Student: The target is a bacterial O-6-methylguanine DNA methyltransferase, with this sequence: MDEIFKQQVYEITRLIPKGRVSTYGAIAKAVGYPNHSRHVGKAMSGCPKDVPAHRVVSSSGTLSVKEFLPKLEAEGVIIENFRIRNFKKLFWDPLTEL

The starting antibody Fv, numbered sequentially along each chain, is: VH: QVQLKESGPGLVAPSQSLSITCTVSGFSLTNKAVNWVRQPPGKGLEWLGMIASNDVTRYNSALKSRLSISKDNSKSQVFLKMNSLHTDDTARYYCARIGRMVMDYWGQGTTLTVSS VL: DIQMTQSPASLSASVGETVTITCRASGNIINKLAWYQQKQGKSPQLLVYYASTLADGVPSRFSGSGSGTQYSLKINSLQPEDFGSYYCQHYNVISRTFGGGTKLEIK

Modelled complex:
């Protein structure tokens, strides 16, 4: 995986505000590779500790990594059956918000 | 009606510090990043740095040691501080909002002259 | 760090002509390239982002193109209000780099 791509993914993720979430696809699009959402997911699995990977979820607002649930709840995100309540309101699109 | 307006001291002596304020309206600093850009007289644009909605800052690497960007969300103000001014820092200073990762709204700019 | 080389530095043209301004990046920038217009005494204004997408309200006589390291802004059928300076900008999530600018003057 390209190191420049990984660093861009991590930098976008660091900019996600506490209590907000983004998606693998939105981050991929912002880096310039809109079809690379799976590569974003792969980059997150090995990310540095300071990267808030728990703020990046699927496009449906569903968590596939259950270890992220307590981290998101600590930030005030309400989750029901691994799905973020009010996902559209909490969605942070880097192309709209940066 | 997104607006940004810069205000600063106008004239400063070399070796002193600059402080410029960007006052914004029509958007919240908790939602949008703000950039600083300068333009020396008759010359091109130079990116200085940014502050993101979550307070993360990034700087032009050539100027990083002299720059500090901060903000007060409740006052809708962003602050640029530059230390150890040189006459080469004479320029028009702009703040601009980021949208779609580009600068979609700009202030009018404020002129800084560094002269002894 | 990506460096942007913009050319020409200045250009004289008449109303009705078509002009092209170019920017070369020191490495592949994946269409992360914007164009700004600055009229004399005014703030810059966004014209193009993502290499070829026109910003809202920009006349269709402006067009951006390019990929990889080579990018262009084309202005068809110049109007009096198009004279001024033009800047390309490479951007990513944490940094921005402007080209040196092109001053477009009336012949």

Tutor: Every structure and effect on binding here is a computed estimate, plausible but not measured.

Student: The first trial is VL I30Y, in CDR-L1, where the isoleucine rests against target Y33. What happens?

Tutor: Predicted affinity falls sharply, so the parent sequence stays. No reliable pose emerges, so it is only a guess that the larger ring fits poorly beside this target loop.

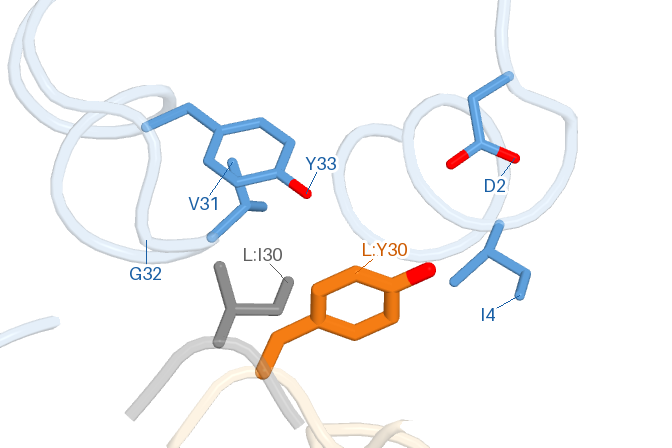
VL I30Y near target V31, G32 and Y33, with the old side chain gray, the new one orange and target residues blue. The close-ups each come from a single predicted structure, whose polar contacts are dashed; some don't hold up in repeat predictions, and the text doesn't count them.

Student: Next come VL V93I and I94F, in CDR-L3. The valine touches target E11 and I12, and the isoleucine touches E11.

Tutor: The pair ranks far lower and is dropped, again without a trustworthy pose. Both replacements add bulk against a target helix, which may crowd it, but their effects cannot be separated.

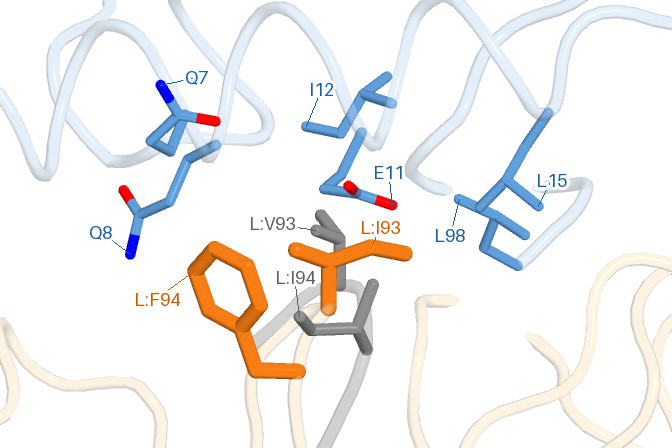
VL V93I and I94F near target Q8, E11 and I12.

Student: What about VH S53E with VL Y50E? The serine, in CDR-H2, grazes target P17, while the CDR-L2 tyrosine has no lasting contact.

Tutor: This is a better predicted binder and becomes the parent sequence. VH E53 packs against target P17, though it also nears the like charge of target E97. VL E50 still makes no stable contact. The added packing may help, but neither replacement is tested alone.

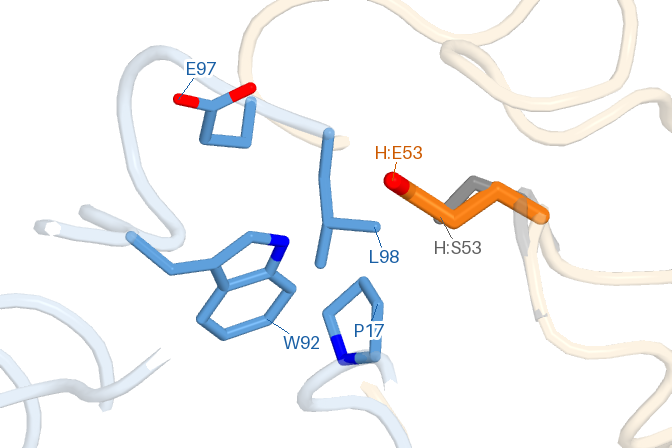
VH S53E near target P17, W92 and E97.

Student: And VH N54H? That asparagine hydrogen-bonds to the backbone of target R14 and leans on L15.

Tutor: It ranks lower and is set aside. Histidine keeps the L15 contact but loses the hydrogen bond, suggesting that the small amide suits the end of this helix better than a ring.

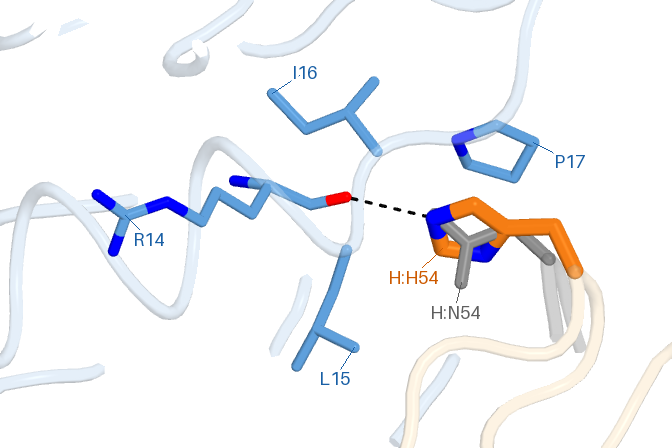
VH N54H near target R14, L15 and P17.

Student: Now take VH N31R with VL I94T. The CDR-H1 asparagine just brushes target E97, and the isoleucine lies against target Q7 and E11.

Tutor: Predicted affinity rises greatly, and both join the parent sequence. VH R31 forms a salt bridge with target E97, despite the positive target R20 nearby. VL T94 keeps the E11 contact, and VH M101 gains one with target A30. The salt bridge and a smaller, polar neighbor for E11 are both plausible reasons.

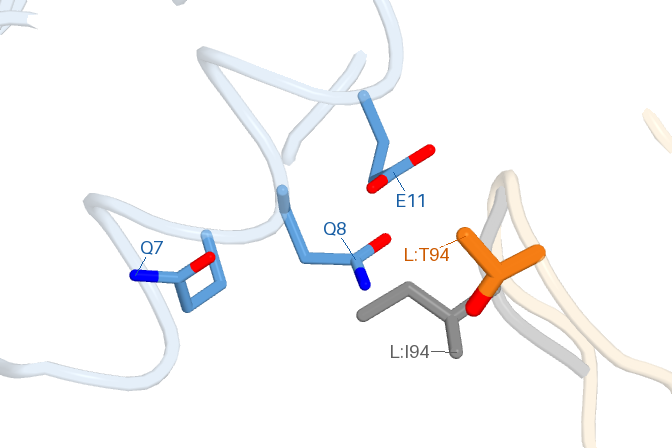
VL I94T near target Q7, Q8 and E11.

Student: How does VL V93W fare? The valine's backbone hydrogen-bonds to target Q8, and it packs against E11 and I12.

Tutor: The calculation disfavors it, so valine stays. Tryptophan keeps the Q8 bond, reaches target L15, A30, P94, L95 and L98, and bonds to the A30 backbone. However, it leaves E11, while VH M101 loses target A30 and VH E53 loses its packing on target E97. The ring may gain contacts at its neighbors' expense.

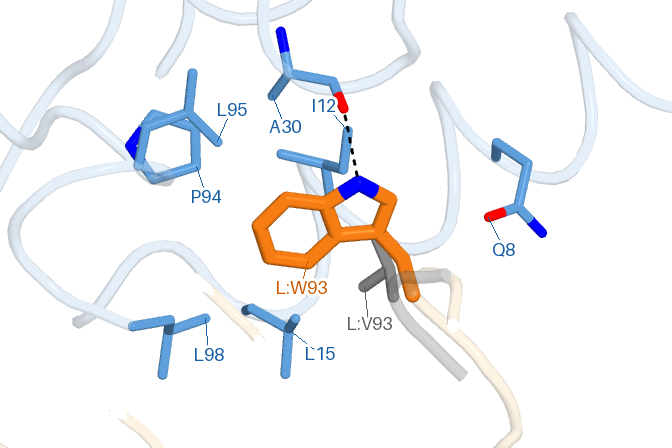
VL V93W near target I12, L15, A30 and L95.

Student: Then there is VH G99I, in CDR-H3, where the glycine hardly reaches target L98.

Tutor: It is predicted to be helpful and is carried forward. Isoleucine only skims target L95, T96 and L98, so its own contacts explain little. VH E53 gains a salt bridge with target R20, perhaps because a less flexible loop shifts how the antibody sits.

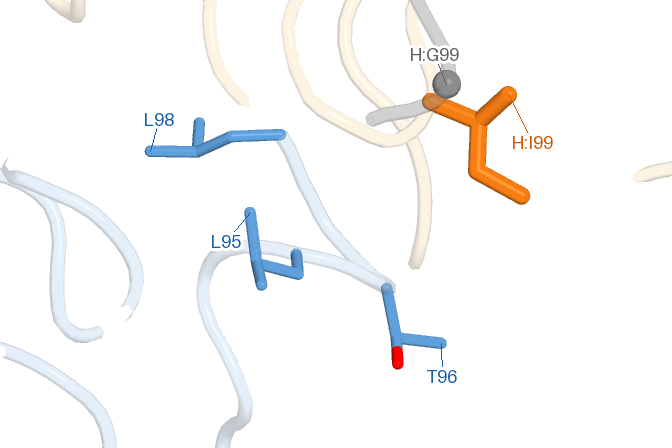
VH G99I near target L95, T96 and L98.

Student: What of VH K32R with VH M101W? The lysine hydrogen-bonds to the backbone of target T96. The methionine touches target A30 and shares a backbone hydrogen bond with L98.

Tutor: Together they give a poorer predicted binder, and neither is kept. The old contacts survive, and tryptophan adds packing on target I12 and L98 and a bond to the P94 backbone. But VL N92 loses its contact with target Q8, VL V93 its bond to Q8, and VH E53 its packing on target E97. Bulk may be displacing neighbors, though the arginine could contribute.

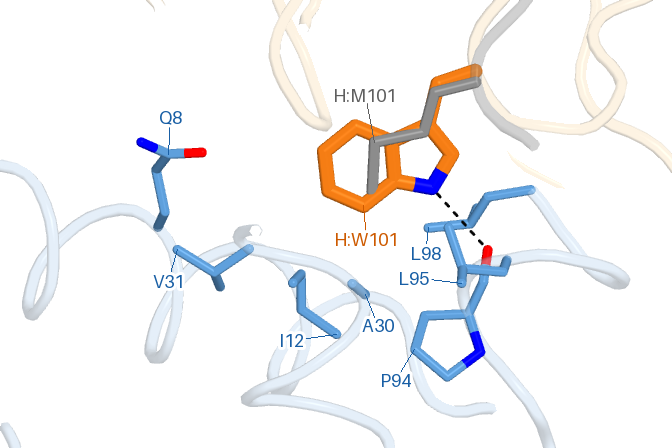
VH M101W near target I12, A30, P94 and L98.

Student: Suppose VL V93W returns, now with VH I99 present. The valine sits against target Q8, E11 and I12, still bonded to Q8.

Tutor: Predicted affinity falls again, and the parent sequence stands. Tryptophan reaches the same hydrophobic residues, with the same losses at VH E53 and M101. Its wider reach apparently does not repay the disturbance.

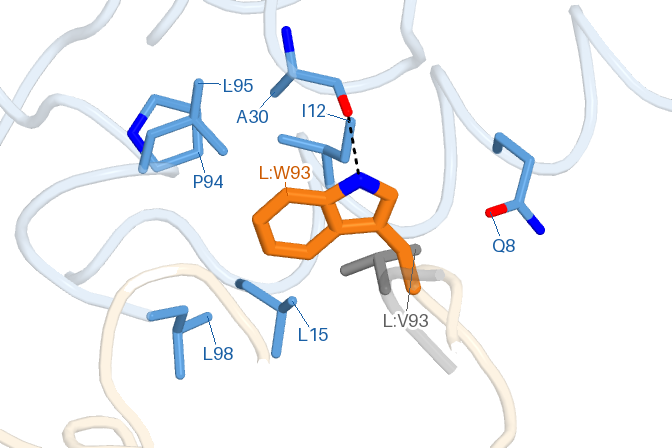
VL V93W near target Q8, I12, A30 and L98.

Student: Consider VH A52Y with VH R58L. The alanine lightly touches target L15 and L98, and the arginine forms a salt bridge with target E11.

Tutor: That ranks much lower and is discarded. Tyrosine packs against target L15, but leucine cannot pair with E11 and merely grazes Q7. VH K32 also loses its bond to target T96, and VH E53 leaves target P17. The missing salt bridge, crowding by the ring, or both could be responsible.

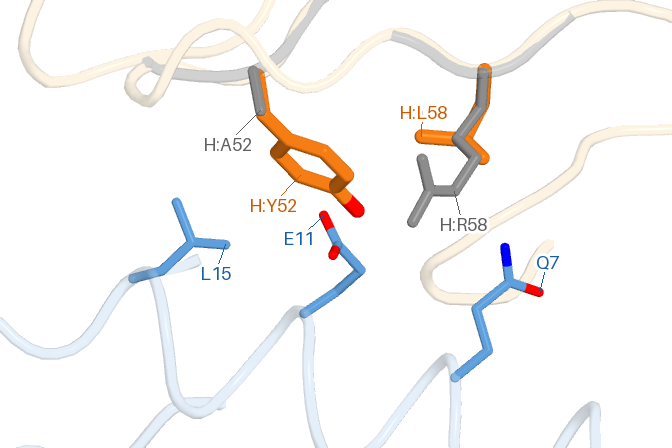
VH A52Y and R58L near target Q7, E11 and L15, with the old binder laid onto the new pose.

Student: What does VH N54Q do? The asparagine now bonds to the backbones of target R14 and L15, and packs against L15 and P17.

Tutor: It is predicted to be very harmful, so asparagine remains. Glutamine bonds to the backbone of target K18 instead, and VH E53 loses a hydrogen bond to target W92. An amide alone seems insufficient: one extra carbon apparently carries it past the original partners.

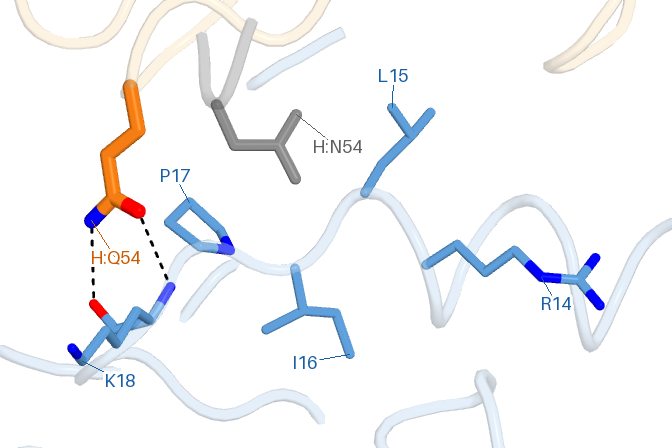
VH N54Q near target R14, L15, P17 and K18.

Student: And VL K32D with VL N92D? The CDR-L1 lysine hydrogen-bonds to the backbone of target A30, and the CDR-L3 asparagine touches target Q8.

Tutor: Predicted affinity falls steeply, and both are rejected. VL D92 still touches target Q8, but VL D32 has no persistent contact. Backbone carbonyls at a helix end generally suit a positive donor, which aspartate is not, though the other added charge may matter too.

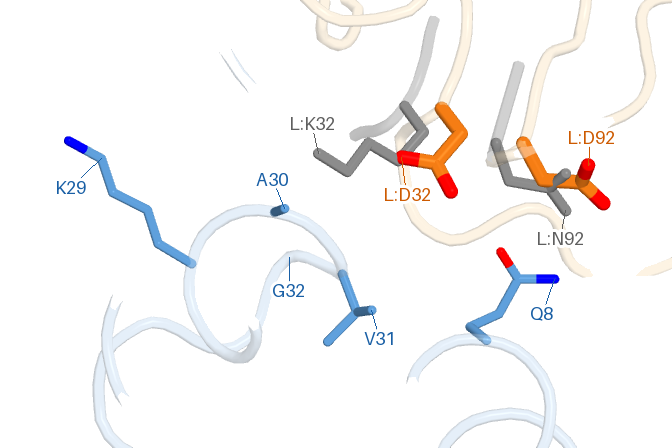
VL K32D and N92D near target Q8 and A30.

Student: Another trial pairs VH R31I with VH N54G. The arginine has its salt bridge to target E97, and the asparagine its bonds to target R14 and L15.

Tutor: The calculation strongly disfavors this, leaving the parent sequence unchanged. Isoleucine scarcely meets target E97, glycine loses contact, and VH E53 loses its bond to target W92. Removing these polar anchors probably explains it, in unknown shares.

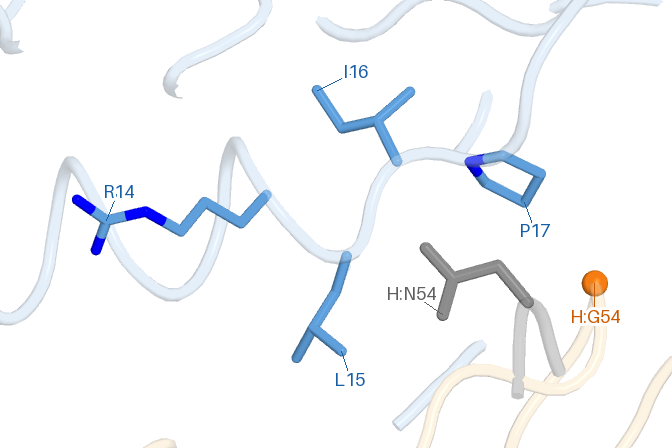
VH N54G near target R14, L15 and P17.

Student: How about VH I98L, in CDR-H3? The isoleucine packs against the target's terminal L98.

Tutor: It is predicted to be harmless, ranking about level, and is not adopted. Leucine makes the same contact, so hydrophobic character may matter more here than branching.

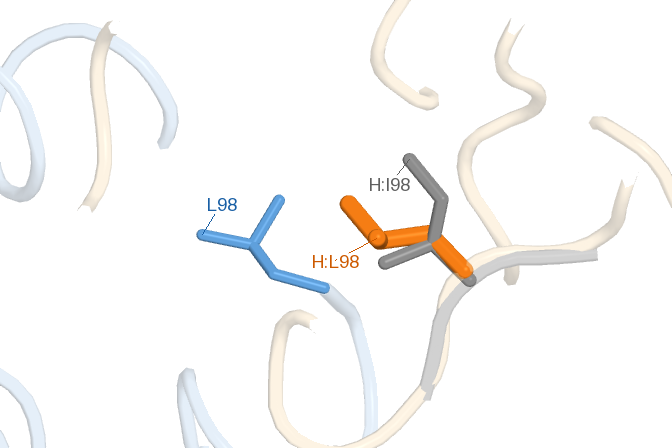
VH I98L beside target L98.

Student: What about VH M101V with VL K32R? The methionine touches target A30 and bonds backbone to backbone with L98, while the lysine bonds to the A30 backbone.

Tutor: This is a far poorer predicted binder and is not kept. Valine touches target L95 instead, and arginine bonds to the backbone of target V31. VH A33 gains contacts with target E97 and L98, but VH E53 loses its salt bridge, and VH R100 and VL V93 lose backbone bonds to target L98 and Q8, respectively. Side-chain length may matter at either position.

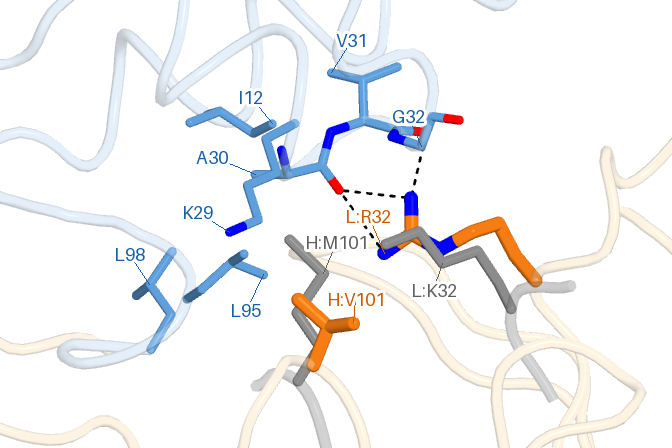
VL K32R and VH M101V near target A30, V31, L95 and L98.

Student: Which design is best overall?

Tutor: The one from trial 7, carrying VH N31R, S53E and G99I with VL Y50E and I94T. It ranks far higher than the start, with a confidently modelled interface: VH: QVQLKESGPGLVAPSQSLSITCTVSGFSLTRKAVNWVRQPPGKGLEWLGMIAENDVTRYNSALKSRLSISKDNSKSQVFLKMNSLHTDDTARYYCARIIRMVMDYWGQGTTLTVSS VL: DIQMTQSPASLSASVGETVTITCRASGNIINKLAWYQQKQGKSPQLLVYEASTLADGVPSRFSGSGSGTQYSLKINSLQPEDFGSYYCQHYNVTSRTFGGGTKLEIK

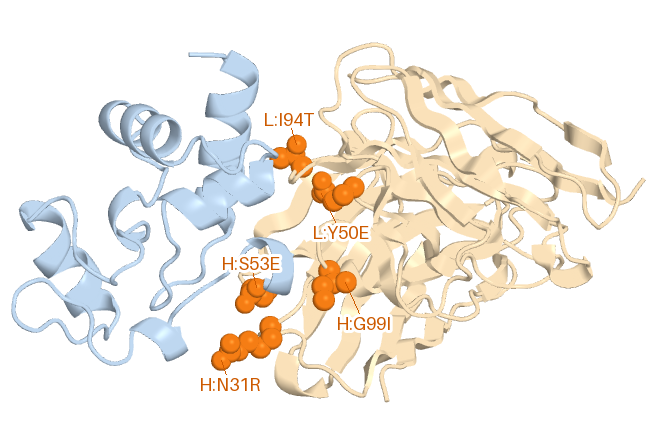
The final complex, with the target pale blue, the binder pale orange and side chains that differ from the start as orange spheres.

Student: So what does this target want from a binder?

Tutor: The predictions favor well-placed polar anchors. Asparagine at VH 54 has the clearest support, bonding to the backbone of target R14 and L15. Evidence from paired replacements also points to arginines at VH 31 and 58 for target E97 and E11, glutamate at VH 53 for target R20 and W92, and lysine at VL 32 for the target A30 backbone.

For packing, they favor moderate size: isoleucine at VL 30 against target Y33, valine and threonine at VL 93 and 94 along the target's Q8 to I12 helix, isoleucine or leucine at VH 98, isoleucine at VH 99, and methionine at VH 101 against target A30.

They disfavor removing or resizing the anchors, and adding aromatic bulk: every trial that introduces an aromatic ring ranks lower, even when the ring touches more of the target.